Side-chain preferences at the interface between a minibinder and LnrL

A loop phenylalanine, flanked by methionine and leucine, marked the site examined on LnrL, the linearmycin resistance ATP-binding protein from Bacillota. A 70-residue minibinder met this loop and the surface around it mainly through its first and third helices.

Target sequence: MIELVNVNKTYNGKNKAVDNLNFSINSGEIFGFLGPNGAGKSTTIKMITGIIKADSGSIKIDGLDITENPIEVKKKIGYVPDSPDMFLRLKGIEYLNFMADVYDVTTEDRKARIDGLSKYFDMESALDDKIQSYSHGMRQKIVVMGALVHDPDVWILDEPMTGLDPKASYNLKEMMRKHADSGKTVFFSTHVLEVAEKLCDRIGIVSKGKIVFCGTINEMKQKLQEEGSSLEKMFLELIDDGDK

Starting binder sequence: QNFDQLVFAAQRHDLDSEKVERVMQRAIDYGSDDDYREVFRLVGKGNARGLDALLDKLDAQAAAQEAAEQ

Predicted complex (target, then binder):
């Protein structure tokens, strides 16, 4: 359960990156944040995780305000950022052990989870190599694995499919579906319409820091039909407005 | 430099995020590969005293390098 109420963020006194954002994400669903790059998706994710602070409004994870309960809230979150560039001098296994240490994962549990995740993503043979030697797809895999090593209830993923080969992308989508079906929360961002349409239970469409639609895929399709439009036309209009 | 995941980890242990970023930047700029790995070990364990000591070491190395360049 993720709840945002009247959330705002302005950079440099002029760039309103997030403009009065109101939405919630229920337990047991996959919620997708769809919009062009620069629409406020990454800023929103960073505020939900507590990496950056909102200027105003409130954010709650499972009923806990993230500013009043930061340590407890962060234990609930598996966070996948859009880039792993900072970890490049670590070996894959060193990164995974770092993440397990952060969340106090026992030696037995971490060994079992790392083994399972590495098999699932075909990363077993790569763990002893430095991350700087990884392809972009391998770097994305290791970051996803690190976010999951503590078995978090709430998954918050920034463009998680980008750079993944088809098998890894399929496996991650299956993991996301199983996690939501187990009654837990999955929130992710994408700029790829097909991903949002095929994977999400509900979506939020974001433009210029505002939600312009929030609902199920069927509700969105019905609204577009009533307006004589399509998903492709709507998304193209959002891209064109974002470039202006 | 994107420190988002390191900051997220530091906040889990109630570490000073600005200090963690500074130590990491110093390790990248002035440290060995072992210093780089040590930042992650200390942050992962929540070892604030160890981070202070590493920052002192790296600050001294930075000052020495800057003095030598003048």
């Amino acid at each position: 359960m993720i709840e945002l109420v009247n959330v705002n963020k302005t950079y440099n006194g002029k760039n309103k990156a997030v403009d009065n954002l109101n939405f919630s994400i229920n337990s047991g669903e996959i919620f997708g944040f769809l919009g062009p790059n620069g629409a406020g998706k990454s800023t929103t994710i960073k505020m939900i995780t507590g990496i950056i602070k909102a200027d105003s409004g409130s954010i709650k994870i499972d009923g806990l305000d993230i500013t009043e309960n930061p340590i407890e809230v962060k234990k609930k979150i598996g966070y996948v950022p859009d880039s792993p560039d900072m970890f490049l001098r670590l070996k894959g296994i060193e990164y995974l052990n770092f993440m397990a240490d952060v969340y106090d994962v026992t030696t037995e549990d971490r060994k079992a989870r790392i083994d399972g995740l590495s098999k699932y993503f075909d990363m077993e043979s790569a763990l002893d190599d430095k991350i700087q030697s990884y392809s972009h797809g391998m770097r994305q895999k290791i970051v996803v694995m690190g976010a999951l090593v503590h078995d978090p209830d709430v998954w918050i993923l920034d463009e998680p499919m980008t750079g993944l080969d088809p098998k890894a992308s399929y496996n991650l989508k299956e993991m996301m579906r199983k996690h939501a079906d187990s009654g837990k929360t999955v929130f992710f961002s994408t700029h790829v319409l097909e991903v949002a349409e095929k994977l999400c239970d509900r979506i939020g469409i974001v433009s210029k820091g505002k939600i312009v639609f929030c609902g199920t895929i069927n509700e969105m399709k019905q609204k577009l039909q009533e307006e004589g439009s399509s998903l492709e036309k709507m998304f193209l209009e959002l891209i064109d407005d974002g470039d202006k | 430099q994107n420190f988002d995941q390191l900051v997220f980890a530091a906040q889990r242990h109630d570490l000073d995020s600005e200090k963690v970023e500074r130590v990491m930047q110093r390790a990248i700029d002035y440290g060995s590969d072992d210093d780089y790995r040590e930042v992650f070990r200390l942050v992962g364990k929540g070892n604030a005293r160890g981070l202070d000591a590493l920052l002192d070491k790296l600050d001294a190395q930075a000052a020495a390098q800057e003095a030598a360049e003048q």

All structures and binding changes described here were computed, and none was measured in the laboratory. Each design was made from the parent, meaning the best sequence up to that point, and its replacements were carried forward only if it improved on that parent.

Introduced into the starting parent, Q5H+Y36F produced a predicted loss in binding. Binder His5 lacked the hydrogen bonds that glutamine had made to target Tyr95 and the Tyr79 backbone. Binder Phe36 still lay against target Arg89 and Leu90 but, having no hydroxyl, could not bond to the backbone of Met86 and Leu88. Either loss may have mattered.

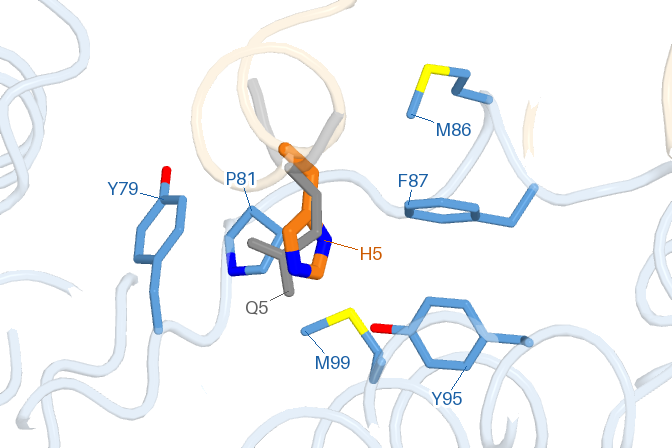
Q5H, with the old side chain in gray, the new one in orange and target residues, including Tyr79, Phe87 and Tyr95, in blue. Only one of the repeated predictions is pictured each time, with dashes for its possible hydrogen bonds; only those that persist from model to model count as bonds in the text.

Once D4L+Y36R was in the sequence, predicted affinity was far lower. Binder Leu4 gave up the salt bridge to target Lys46, while binder Arg36 lost the tyrosine's bonds to the loop backbone and brought a positive charge close to target Arg89. Both changes probably worsened the electrostatic match.

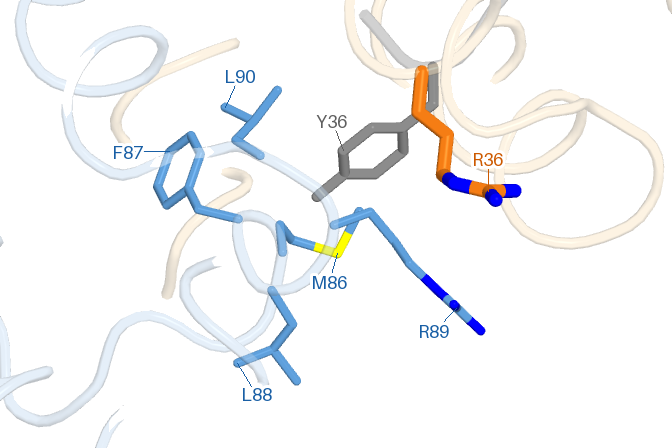
Y36R beside the target loop from Met86 to Leu90.

The Q11Y+R37V design was modelled as neither clearly stronger nor weaker than the parent. At binder position 11, hydrogen bonds to target Gly50 and Lys74 gave way to contact with Pro70 and Ile71. Binder Val37 exchanged a salt bridge with target Glu94 for packing and removed a like charge near Lys130. Gains and losses may have cancelled.

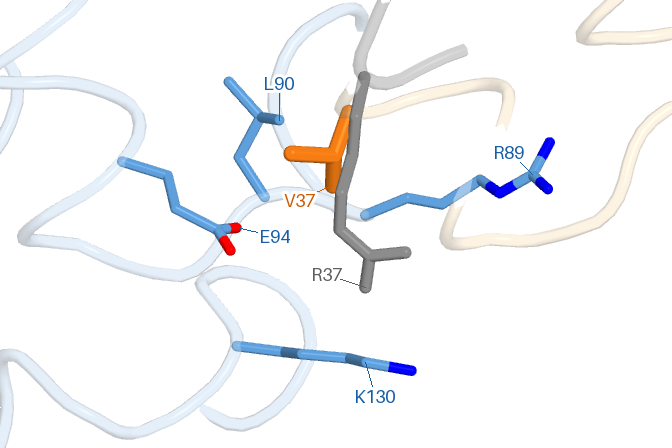
R37V with target Arg89, Leu90, Glu94 and Lys130.

The computed consequence of F8Y+A27Y was weakened binding. Binder Phe8 had nestled among target Thr49, Ile51, Lys74, Ile77 and Tyr79. Tyrosine kept only Lys74 of these, hydrogen-bonding to its backbone and to Tyr103, which suggested that the largely nonpolar pocket accepted a hydroxyl poorly. Binder Tyr27 made no lasting contact with the target.

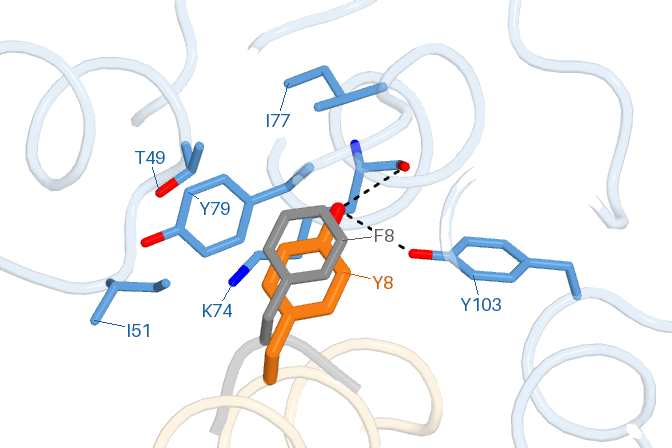
F8Y with target Thr49, Ile51, Lys74, Ile77, Tyr79 and Tyr103.

Placed in the parent, V7W+A9V led to a loss in modelled binding. Binder Trp7, like the valine before it, only grazed target Ile51. Binder Val9 retained alanine's contacts with target Phe98 and Val102 and reached Met99, but binder Gln5 lost its bond to the target Tyr79 backbone. Extra bulk may have displaced the first helix.

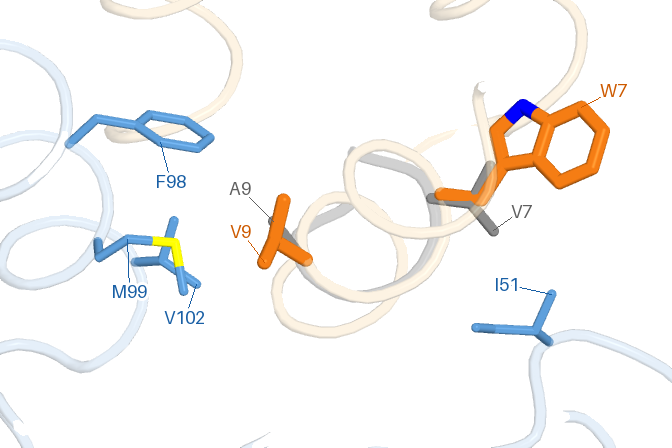
V7W+A9V with target Ile51, Phe98, Met99 and Val102.

With Q5K+A9M in place, affinity was expected to be lower. Binder Lys5 kept the backbone bond to target Tyr79, lost the bond to Tyr95 and put a charge among the nonpolar Pro81, Phe87 and Met99. Binder Met9 extended to target Met99 and Tyr103. Crowding or the burial of a charge plausibly outweighed the added contact.

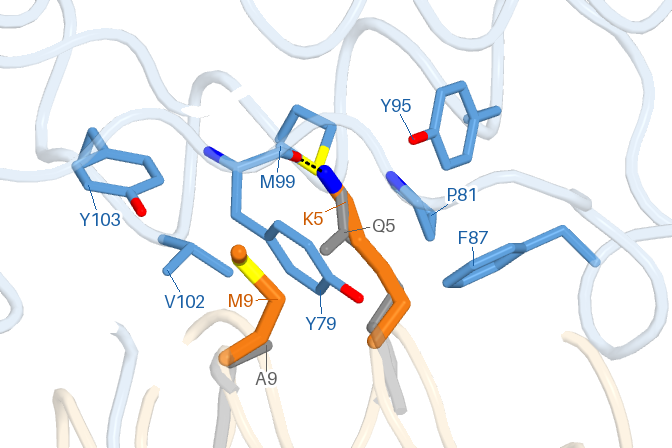
Q5K+A9M with target residues including Tyr79, Phe87, Tyr95, Met99 and Tyr103.

Built from the same parent, F8H+F40Y was predicted to be the weaker binder. Binder His8 behaved much as tyrosine had, leaving most of the pocket and hydrogen-bonding to target Tyr103. Binder Tyr40 preserved most of its packing and bonded to the target Met86 backbone. Position 8 seemed the likelier cause, although the replacements were not separated.

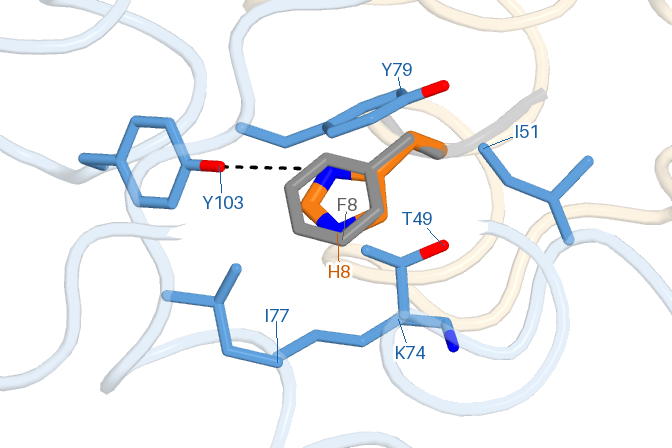
F8H with target residues including Ile51, Lys74, Tyr79 and Tyr103.

The predicted effect of Q5H+Y36L was weaker binding. This time binder His5 held the hydrogen bond to target Tyr95, though not the one to Tyr79. Binder Leu36 touched target Arg89 and Leu90 without bonding to the loop backbone, again hinting that packing alone was insufficient there.

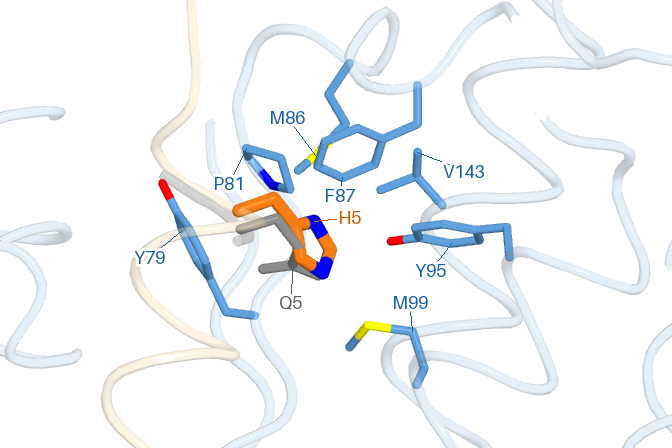
Q5H with target residues including Tyr79, Pro81, Phe87, Tyr95 and Met99.

Introducing F3N+Y36V produced a computed loss in binding. Binder Asn3 stayed against target Met86, as phenylalanine had. The short binder Val36 reached only target Arg89, forfeiting both Leu90 and the backbone hydrogen bonds, which was probably the costlier change.

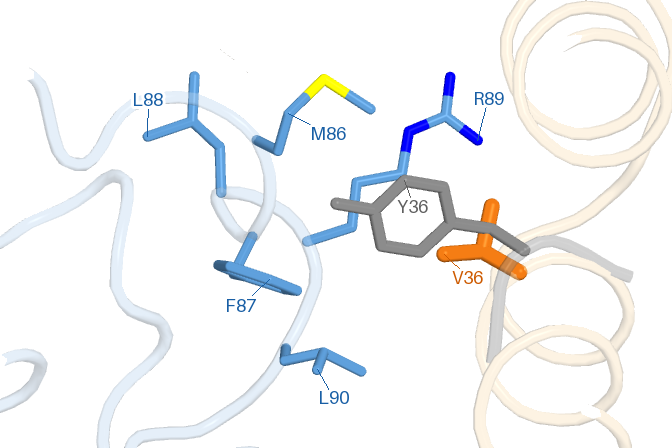
Y36V with target Met86, Phe87, Leu88, Arg89 and Leu90.

Once L6M+Q11I was present, predicted affinity was essentially unchanged. Binder Met6 added target Phe98 to its contact with Met86. Binder Ile11 still leaned on target Lys74 but made none of glutamine's hydrogen bonds, which therefore appeared dispensable or readily compensated.

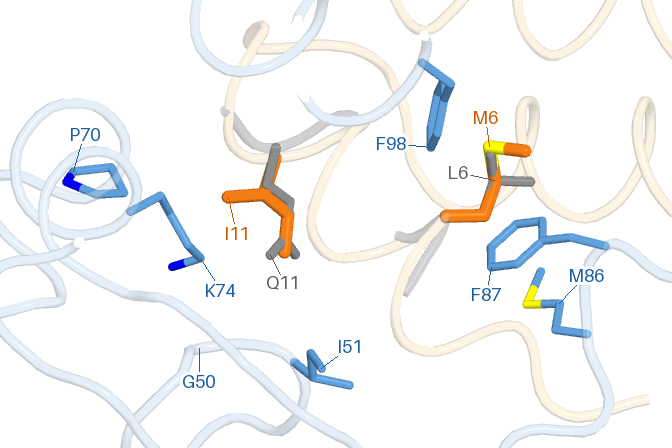
L6M+Q11I with target residues including Gly50, Lys74, Met86 and Phe98.

The F8Y+Y36N design was modelled as a weaker binder than the parent. Binder Tyr8 again left the pocket, resting on target Lys74 and Tyr103. Binder Asn36 touched only target Arg89 and, although polar, was presumably too short to reproduce tyrosine's backbone bonds.

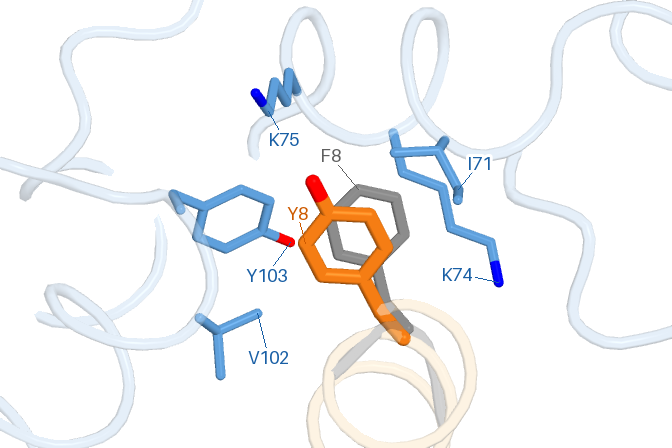
F8Y, with the old binder laid onto the new pose, beside target Ile71, Lys74, Lys75, Val102 and Tyr103.

The computed consequence of Q5L+A9S was greatly strengthened binding, and this design became the parent. Binder Leu5 traded glutamine's hydrogen bonds for packing among target Pro81, Phe87, Tyr95 and Met99. Histidine had reached the same residues, so the fully nonpolar character of leucine may have counted for more than contact itself. Binder Ser9 stayed small and kept alanine's contacts with target Phe98 and Val102. Neither replacement was tested alone, so the credit could not be divided.

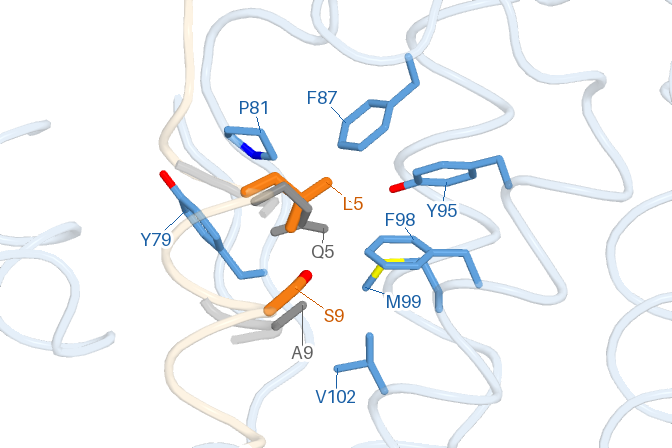
Q5L+A9S with target residues including Pro81, Phe87, Tyr95, Phe98, Met99 and Val102.

Introduced into the new parent, S9N+R49A produced a large predicted loss in binding. Binder Asn9 reached target Met99, as valine and methionine had, and binder Gln11 lost its bond to the target Gly50 backbone. Binder position 49 made no persistent target contact before or after, pointing to limited room at position 9.

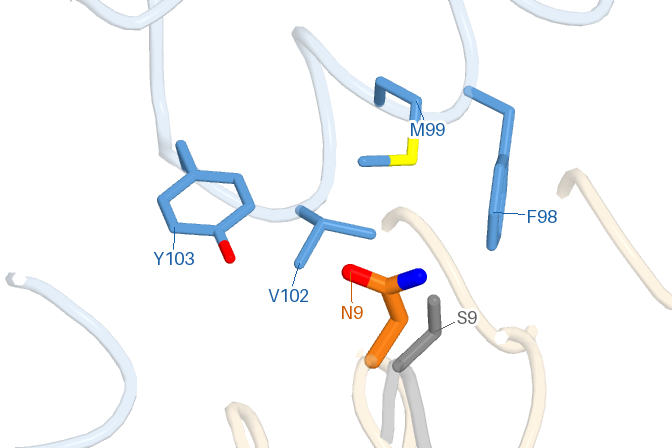
S9N with target Phe98, Met99, Val102 and Tyr103.

With F40A+R49A in the sequence, modelled affinity was higher, and both replacements were carried forward. Binder Ala40 still met target Leu90 and Phe98 but released Phe87, which binder Leu6 and Met24 now touched. Removing the ring may have let the target loop settle differently, although binder Tyr36 lost its bond to the target Met86 backbone. The contacts did not fully explain the gain, and a contribution from R49A remained possible.

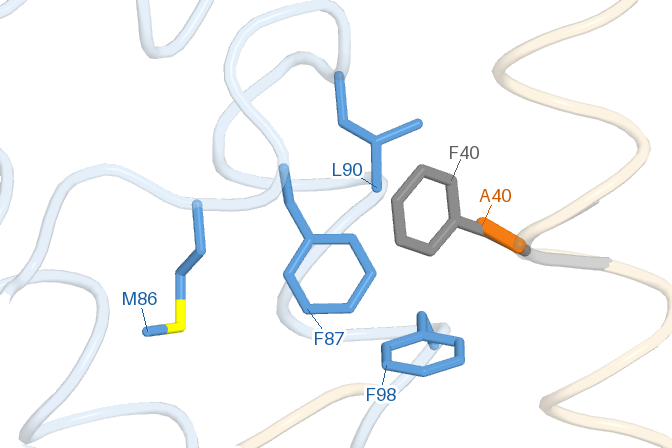
F40A with target Met86, Phe87, Leu90 and Phe98.

Built from this updated parent, F8V+R37Y was predicted to be by far the weaker binder. Binder Val8 retained only target Ile51 and Tyr79, probably leaving the pocket underfilled. Binder Tyr37 lay against target Leu90 and Glu94, as arginine had, but could not form the salt bridge.

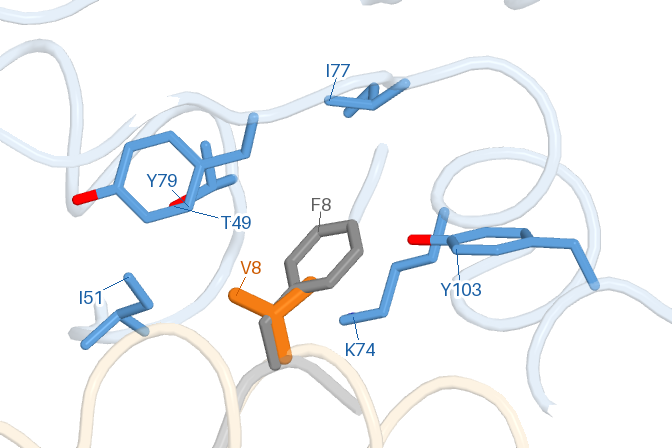
F8V among target Thr49, Ile51, Lys74, Ile77, Tyr79 and Tyr103.

The predicted effect of N2T+D4Y was sharply weakened binding. The contact at binder position 2 shifted from target Ser83 to Met86. Binder Tyr4 lost the salt bridge to target Lys46 and settled on Ile51 and Tyr79, while binder Phe8 parted from target Thr49, Ile77 and Tyr79. The new ring may have competed for the same pocket.

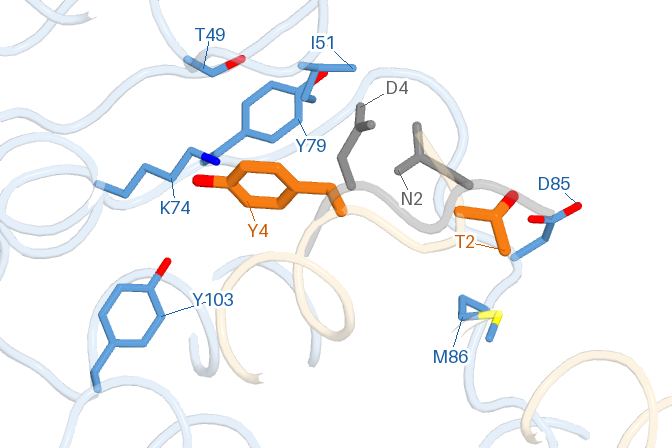
N2T+D4Y, with the old binder laid onto the new pose, near target residues including Ile51, Tyr79 and Met86.

The best design overall was Q5L+A9S+F40A+R49A. Its interface was modelled with confidence, and it was predicted to bind far better than the starting design.

Final binder sequence: QNFDLLVFSAQRHDLDSEKVERVMQRAIDYGSDDDYREVARLVGKGNAAGLDALLDKLDAQAAAQEAAEQ

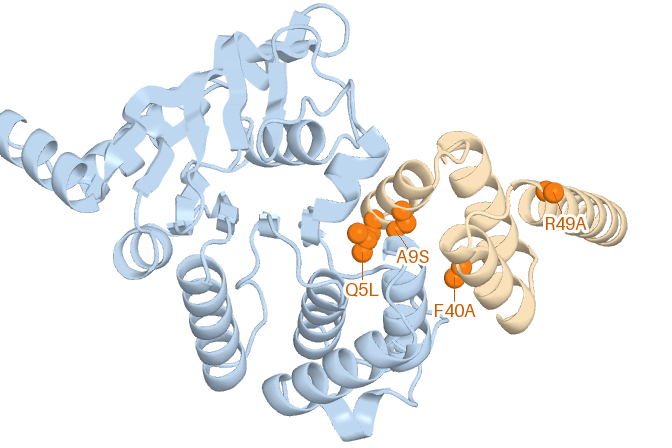
The whole final complex, with the target in pale blue, the binder in pale orange and side chains that differ from the start as orange spheres.

Because every design paired its replacements, preferences at single positions remained inferences. On the binder's first helix, the predictions favored phenylalanine at position 8, filling the pocket around target Ile51, Ile77 and Tyr79, and aspartate at position 4, opposite target Lys46. They also favored nonpolar leucine at position 5, which finally rested on target Tyr79 and Met86, together with a small residue at position 9 against target Phe98 and Val102. Binder positions 6 and 11 appeared more tolerant.

On the binder's third helix, the predictions favored Tyr36, whose ring lay along the target loop while its hydroxyl reached the backbone, and alanine at position 40 when accompanied by R49A. Binder Asp33, Arg37 and Lys45 supplied complementary charges to target Arg89 and Lys130, Glu94, and Asp101, respectively, though their individual worth was not established. The changes to avoid, by these predictions, were a smaller or more polar residue at position 8, added bulk at position 9, histidine or lysine at position 5, loss of the acid at position 4 and loss of the tyrosine at position 36.